We begin with the target: the C-terminal domain of an alpha-L-fucosidase from a bacterium of the PVC group. Enzymes of this family clip the sugar fucose from larger molecules.

Target sequence: MGGRPIRSLVNENLAPYCQEDIRFTVKEGNLYAFVLARPTKDIVIKTLATGGLYEDEIARVSMLGSDERIEWNRSAAGLAIKLPQTLPGQRVVGFEIPAQ

The binder is a nanobody, a single antibody domain that mostly grips with three loops, CDR1 to CDR3.

Starting binder: QVQLQESGGGLVQPGGSLRLSCAASGDVSSIWAVGWYRQSPGKQRELVATIRGGRPTTHVYSVKGRFTISRENAKNAWYLQMNSLKPEDTGVYYCHALTRDLGLSWGQGTQVTVSS

Predicted starting complex, target first:
Amino acid sequence: MGGRPIRSLVNENLAPYCQEDIRFTVKEGNLYAFVLARPTKDIVIKTLATGGLYEDEIARVSMLGSDERIEWNRSAAGLAIKLPQTLPGQRVVGFEIPAQ
Amino acid sequence: QVQLQESGGGLVQPGGSLRLSCAASGDVSSIWAVGWYRQSPGKQRELVATIRGGRPTTHVYSVKGRFTISRENAKNAWYLQMNSLKPEDTGVYYCHALTRDLGLSWGQGTQVTVSS
Repeated sequence: MGGRPIRSLVNENLAPYCQEDIRFTVKEGNLYAFVLARPTKDIVIKTLATGGLYEDEIARVSMLGSDERIEWNRSAAGLAIKLPQTLPGQRVVGFEIPAQ
Repeated sequence: QVQLQESGGGLVQPGGSLRLSCAASGDVSSIWAVGWYRQSPGKQRELVATIRGGRPTTHVYSVKGRFTISRENAKNAWYLQMNSLKPEDTGVYYCHALTRDLGLSWGQGTQVTVSS
């Protein structure tokens, strides 16, 4: 499955989501990122790259529905999240990024 | 959804000036930050300048003092004033917006060519 950002509006075919399809919400100051397909490899969230329009610092990343410690690194390529060992749920995987 | 349309590119001699415009439509009240990016021939797209309410604007070092990003609230428009243009400023300039829910939008780009 080829991952295309939602912004690819010229494609008349509606493809299933892949792990590069990320939806964000903000609740009570905390940022939530939802990976819209069950990931099978490390996750890269390009919106949260350093040197882009999202300038706030990121200090913690946790996975919703899990106590697993999440390994992550932020670079110009994005926020990279090492594939968690155990994924909760069946399709959508959520990450919480608390406000600083 | 937010739609962005750039305008104001063109051919200009070294030392000249251009003003790029980025007009936004759609859910413009959701726009949190806007940036201008450029892609020069043979190079990767790079951030040039950013503007977000409540913060100082930022500019990449190579354009500091020559380019100024600004916003006109009444028109839902953002501008990049480009002065003292150099041949290395040649490229396609893109407007880019980040919404409060971290949606991203790109314009289609406008060509700037600085040549004798």

Both chains are numbered straight through, without an antibody numbering scheme. Everything you hear about structure or binding here is computed; nobody has measured any of it.

The target site pairs a greasy strand patch, F24, V26 and L31, with a loop running from K46 to D56. On that loop, L53 and Y54 offer more greasy surface, while E55 and D56 carry negative charge. In the starting model, binder L102 in CDR3 covers the strand patch, and binder R52 and R55 in CDR2 reach D56. Each variant is built on the best design so far, which I'll call the parent. Try guessing each result before I give it.

## R52H/L102Y

The first variant makes two replacements. In CDR2, R52 forms a salt bridge with target D56. In CDR3, L102 packs against target F24, L31, T47 and Y54.

Our calculations indicate that R52H/L102Y favors complex formation with the target, so it becomes the parent. H52 now hydrogen-bonds to the backbone of L53 and packs on E55. Y102 keeps L102's contacts, adds V26, and its own backbone bonds to T47. Two contacts to acidic residues disappear: T50 to E55 and R55 to D56. Tyrosine's broad aromatic ring probably suits the greasy patch, but the two replacements are not separated.

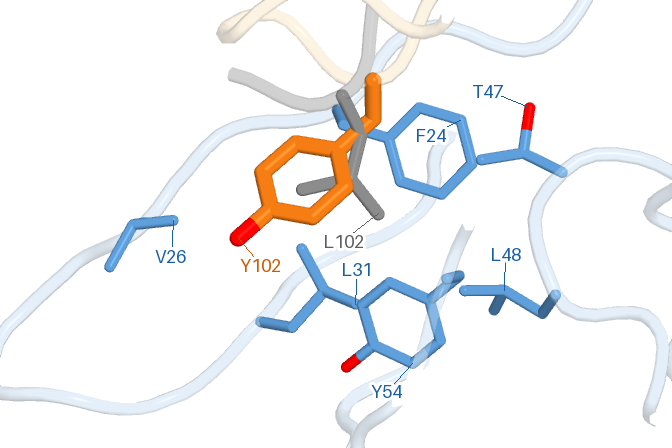
L102Y beside target F24, V26, L31, T47, L48 and Y54, with the old side chain gray, the new one orange and the target's residues blue. Dashes in these pictures mark polar contacts in a single prediction; the text counts only contacts that most of the models share.

## W32R/T50V/R100Y

Next, one replacement in each CDR. In the parent, T50 packs on target L53, while W32 and R100 have no steady contact.

With W32R/T50V/R100Y in place, the binder appears, in the model, to underperform the parent, which stays. The binder shifts on the target. V50 still packs on L53, and R32 and Y100 find no steady partner. H96 gains a hydrogen bond to T47, but Y102 loses both its packing and its backbone bond there. That loss may contribute, though we can't say which replacement causes it.

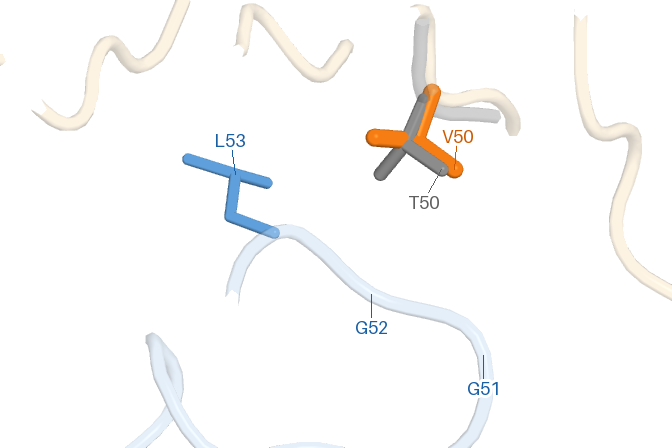
T50V near target G51, G52 and L53, with the old binder laid onto the new pose.

## L104T

A single replacement near the end of CDR3. L104 packs on target K46 and T47.

Upon L104T, the complex with the target is predicted to form far less readily, and the parent stays. The model finds no pose it trusts. Threonine is smaller and more polar than leucine, so lost greasy packing is a reasonable guess.

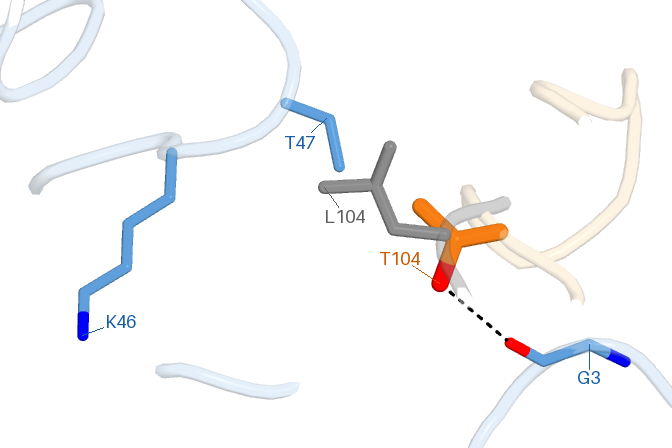
L104T with target G3, K46 and T47.

## T50V

Now T50V by itself. As before, T50 packs on target L53.

Tag this one T50V: the binder is now predicted to bind the target far less readily, and the parent stays. No dependable pose emerges. Valine is similar in size and cannot hydrogen-bond through its side chain, but the parent's T50 has no such bond to lose. The contacts don't explain this drop.

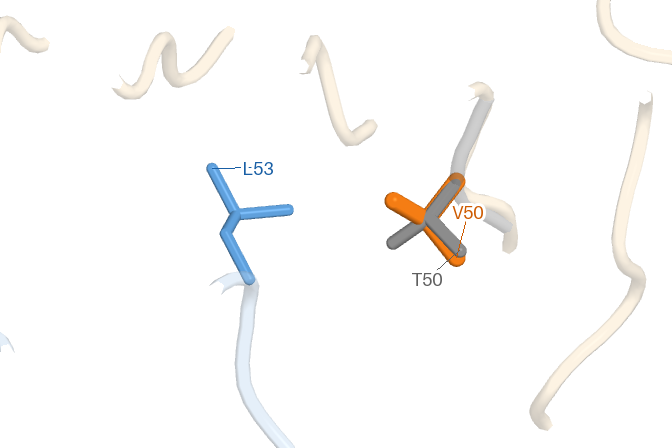
T50V beside target L53, with the variant laid onto the earlier design's pose.

## T50V/P56V/L104T

Both of those replacements return together, joined by P56V in CDR2. T50 packs on target L53, L104 on K46 and T47, and P56 touches nothing steadily.

Our calculations indicate that T50V/P56V/L104T strongly favors complex formation with the target, and it becomes the parent. The binder shifts again. V50 now packs on G52 and L53, and T104 moves to F24. Binder Y37 packs on K46 and bonds to its backbone. Y102 gives up F24 and its backbone bond to T47, but keeps V26, L31 and Y54. The replacements may depend on one another in this new pose; P56V is never tested alone.

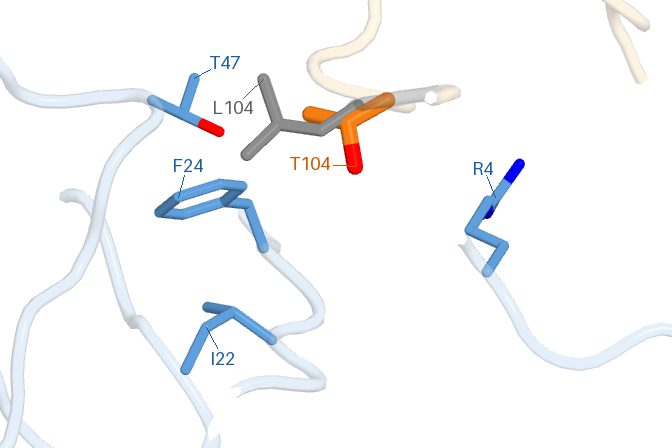
L104T among target R4, I22, F24 and T47, with the old binder laid onto the new pose.

## H52R/V50T

This variant puts two of the starting residues back into CDR2. V50 packs on target G52 and L53; H52 packs on L53 and E55 and bonds to L53's backbone.

With H52R/V50T in place, the binder appears, by prediction, to underperform the parent by a wide margin. The parent stays. Neither new residue has a pose we can rely on. Threonine is more polar than valine, which may weaken the packing on L53, but the pair leaves the blame open.

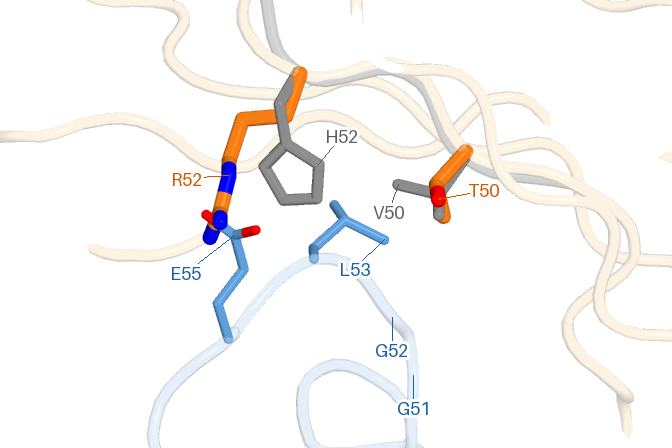
H52R and V50T near target G51, G52, L53 and E55, with the variant laid onto the earlier design's pose.

## V50L/L98I

Two greasy residues are exchanged for other greasy ones. V50 packs on target G52 and L53, and L98 in CDR3 also packs on L53.

Upon V50L/L98I, the complex with the target is predicted to form far less readily, so the parent stays. The pose is unreliable. Greasiness hardly changes, so side-chain size and shape are the likelier issue, with the culprit unknown for now.

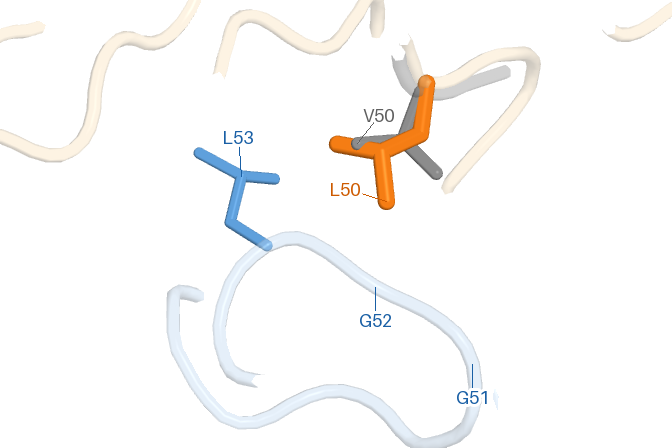
V50L with target G51, G52 and L53, with the variant laid onto the earlier design's pose.

## G35F/L98F

Here two aromatic rings arrive. G35 in CDR1 only grazes target L53, while L98 packs on it.

Tag this one G35F/L98F: the binder is now predicted to bind the target far less readily. The parent stays, and the model can't place the variant with confidence. Two bulky rings near L53 may simply need more room than there is.

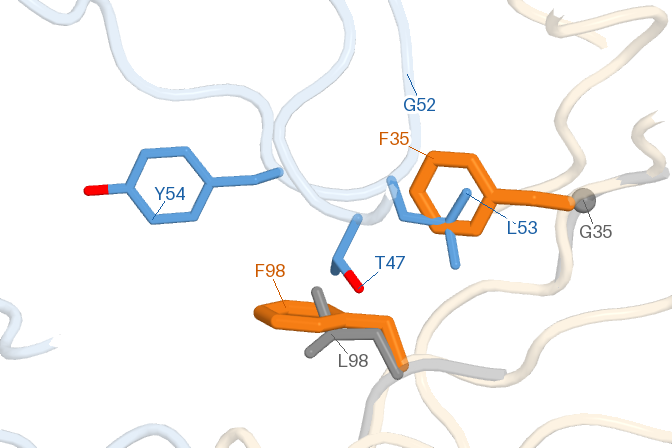
L98F and G35F near target T47, G52, L53 and Y54, with the variant laid onto the earlier design's pose.

## L98I

Now L98I on its own, again replacing a residue that packs on target L53.

Our calculations indicate that L98I strongly disfavors complex formation with the target, and the parent stays. No trustworthy pose appears. Isoleucine has the same atoms as leucine but branches closer to the backbone, so shape probably matters here. This replacement alone is enough to produce a large predicted loss, which makes it a suspect in V50L/L98I, without clearing V50L.

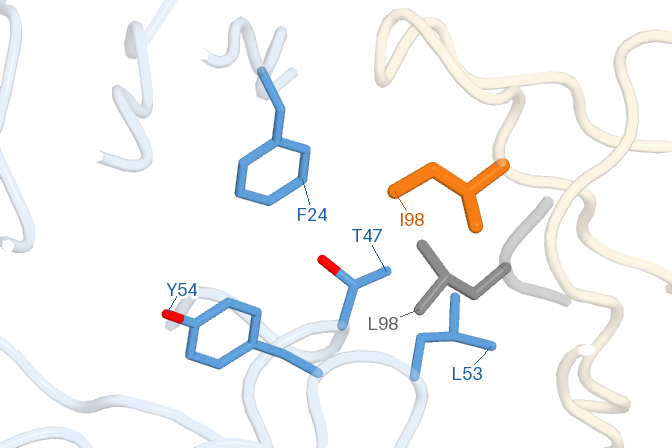
L98I with target F24, T47, L53 and Y54.

## Y102K

Back to the strand patch. Y102 packs on target V26, L31 and Y54.

With Y102K in place, the binder appears, in the model, to underperform the parent badly. The parent stays, and the pose is lost. Lysine swaps an aromatic ring for a flexible, positively charged chain, a poor match for greasy V26 and L31.

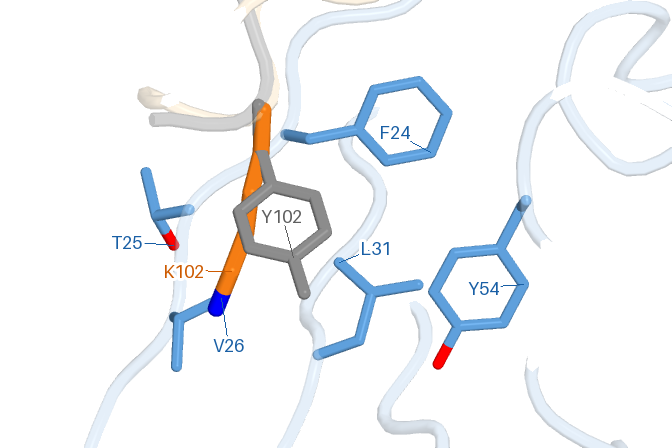
Y102K among target F24, T25, V26, L31 and Y54, with the variant laid onto the earlier design's pose.

## H52K/Y102L

This one restores leucine at 102 and puts lysine at 52. H52 bonds to the backbone of target L53 and packs on L53 and E55; Y102 covers V26, L31 and Y54.

Upon H52K/Y102L, the complex with the target is predicted to form far less readily, and the parent stays. This time there is a pose to examine, and it has shifted. K52 makes a salt bridge with D56, and L102 packs on F24, L31, T47 and Y54. However, A33 leaves L53 and Y37 leaves K46. The gained charge pairing apparently doesn't repay those losses.

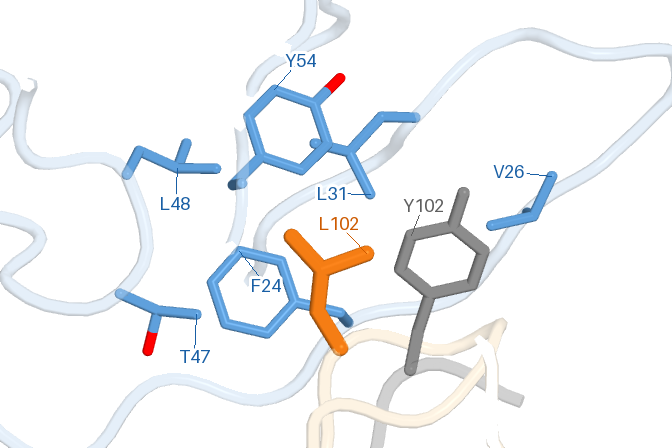
Y102L with target F24, V26, L31, T47, L48 and Y54.

## T104S

A very small replacement: T104 packs on target F24, and serine is threonine without its methyl group.

Tag this one T104S: the binder is now predicted to bind the target far less readily, so the parent stays. The pose is no longer dependable. The missing methyl may cost packing against F24, although that seems a small cause for so large a drop.

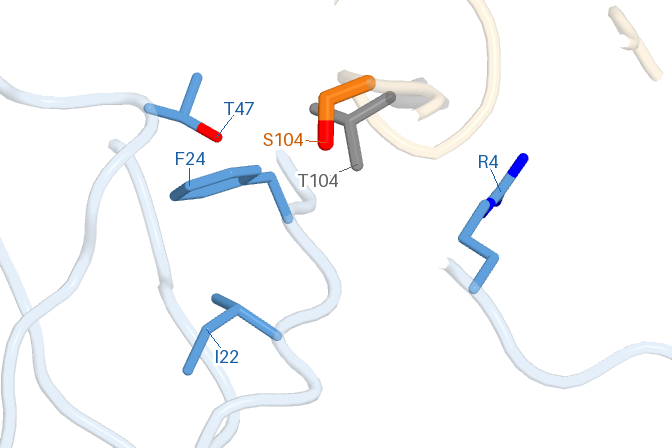
T104S near target R4, I22, F24 and T47, with the variant laid onto the earlier design's pose.

## H52I/R55M/T57N

Three CDR2 replacements. H52 bonds to the backbone of target L53 and packs on L53 and E55, while R55 and T57 only brush E55.

Our calculations indicate that H52I/R55M/T57N strongly disfavors complex formation with the target. The parent stays, and none of the three gets a firm position. Isoleucine's side chain can't hydrogen-bond, so the link to L53's backbone is a plausible loss, but the trio isn't untangled.

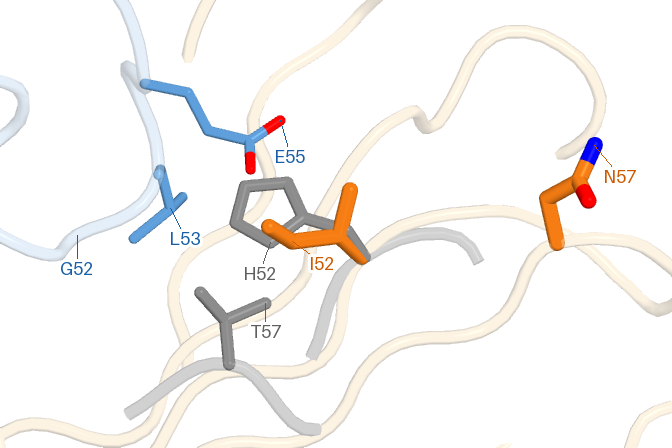
H52I and T57N beside target G52, L53 and E55, with the variant laid onto the earlier design's pose.

## V34L/A97V/L98I

Three more greasy exchanges, all near target L53. V34 and A97 make only light contact with it; L98 packs on it.

With V34L/A97V/L98I in place, the binder appears, by prediction, to underperform the parent by far, and the parent stays. Again there is no solid pose. L98I alone already gave a large predicted loss, so this result tells us little about V34L or A97V.

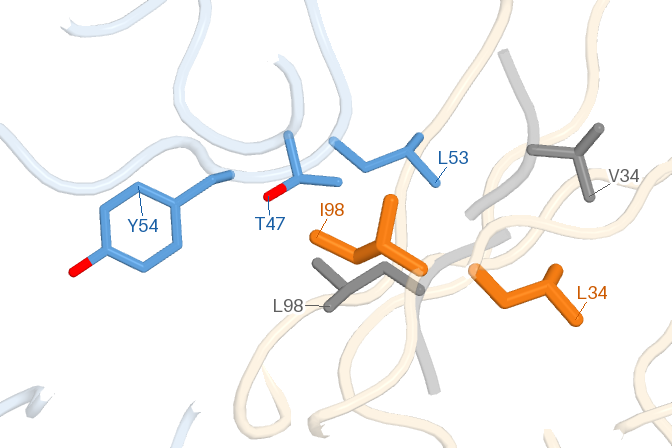
L98I and V34L with target T47, L53 and Y54.

## G103Q

G103 sits in CDR3 between Y102 and T104, with no steady target contact.

Upon G103Q, the complex with the target is predicted to form more readily, and this variant becomes the parent. Q103 itself only skims F24. Elsewhere, H52 adds a bond to the backbone of G52 but loses its packing on L53, and T58 loses its bond to the backbone of G51. Those changes are mixed, and they don't clearly explain the gain.

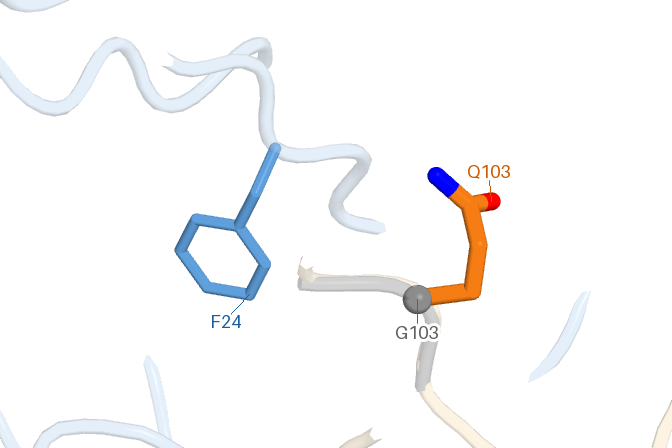
G103Q beside target F24.

## T58V

Finally, in CDR2, T58 lightly touches target G51.

Tag this one T58V: the binder is now predicted to bind the target far less readily, and the parent stays. The model offers no convincing pose. Valine removes a hydroxyl, but in this parent T58 no longer bonds to G51, so the contacts leave the drop unexplained.

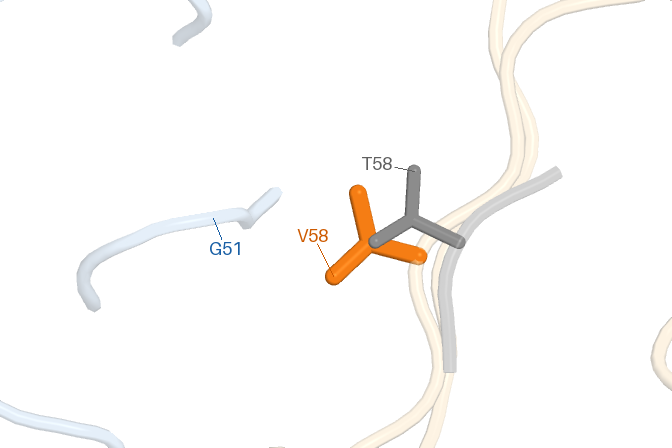
T58V near target G51, with the variant laid onto the earlier design's pose.

## What this target wants

The overall best is the G103Q variant, which also carries T50V, R52H, P56V, L102Y and L104T. It is predicted to bind far better than the starting design.

Final binder: QVQLQESGGGLVQPGGSLRLSCAASGDVSSIWAVGWYRQSPGKQRELVAVIHGGRVTTHVYSVKGRFTISRENAKNAWYLQMNSLKPEDTGVYYCHALTRDYQTSWGQGTQVTVSS

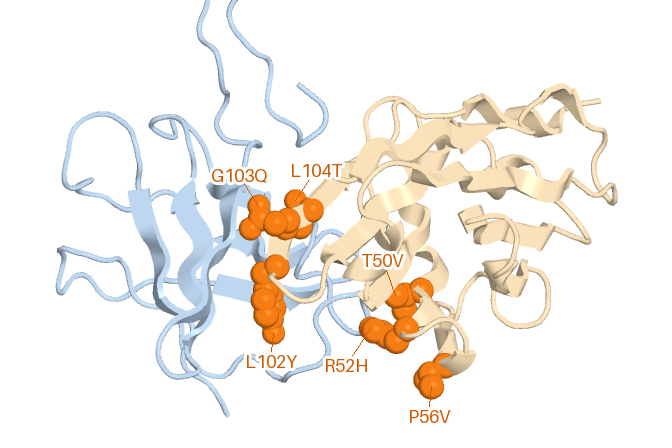
The whole final complex, with the target pale blue, the binder pale orange, and the side chains that differ from the start shown as orange spheres.

So what do the predictions favor? At 102, facing V26, L31 and Y54, they favor a tyrosine. Lysine there fails alone; leucine falls behind, though only in company with H52K. At 98, against L53, keep leucine: isoleucine fails alone, and phenylalanine fails alongside G35F.

Positions 50 and 104 need to be read together. Valine at 50 and threonine at 104 each fail alone in the earlier parent, yet do very well together with P56V. In that setting, 104 wants threonine against F24, and even serine is too little. At 50, threonine and leucine both fail, but always with a second replacement.

At 52, favor a histidine that can bond to the loop backbone at G52 and L53. Arginine, lysine and isoleucine all do worse, each in mixed company. Glutamine at 103 helps and threonine at 58 is worth keeping, for reasons the contacts don't settle.

The framework contributes too: Y37, R45 and W106 pack on K46, and E46 and L47 reach the alanines A49, A76 and A77. None of those positions is tested here.

What to avoid, then, is charge over the strand patch, reshaped side chains against L53, and the assumption that a replacement that fails in one pose must fail in the next.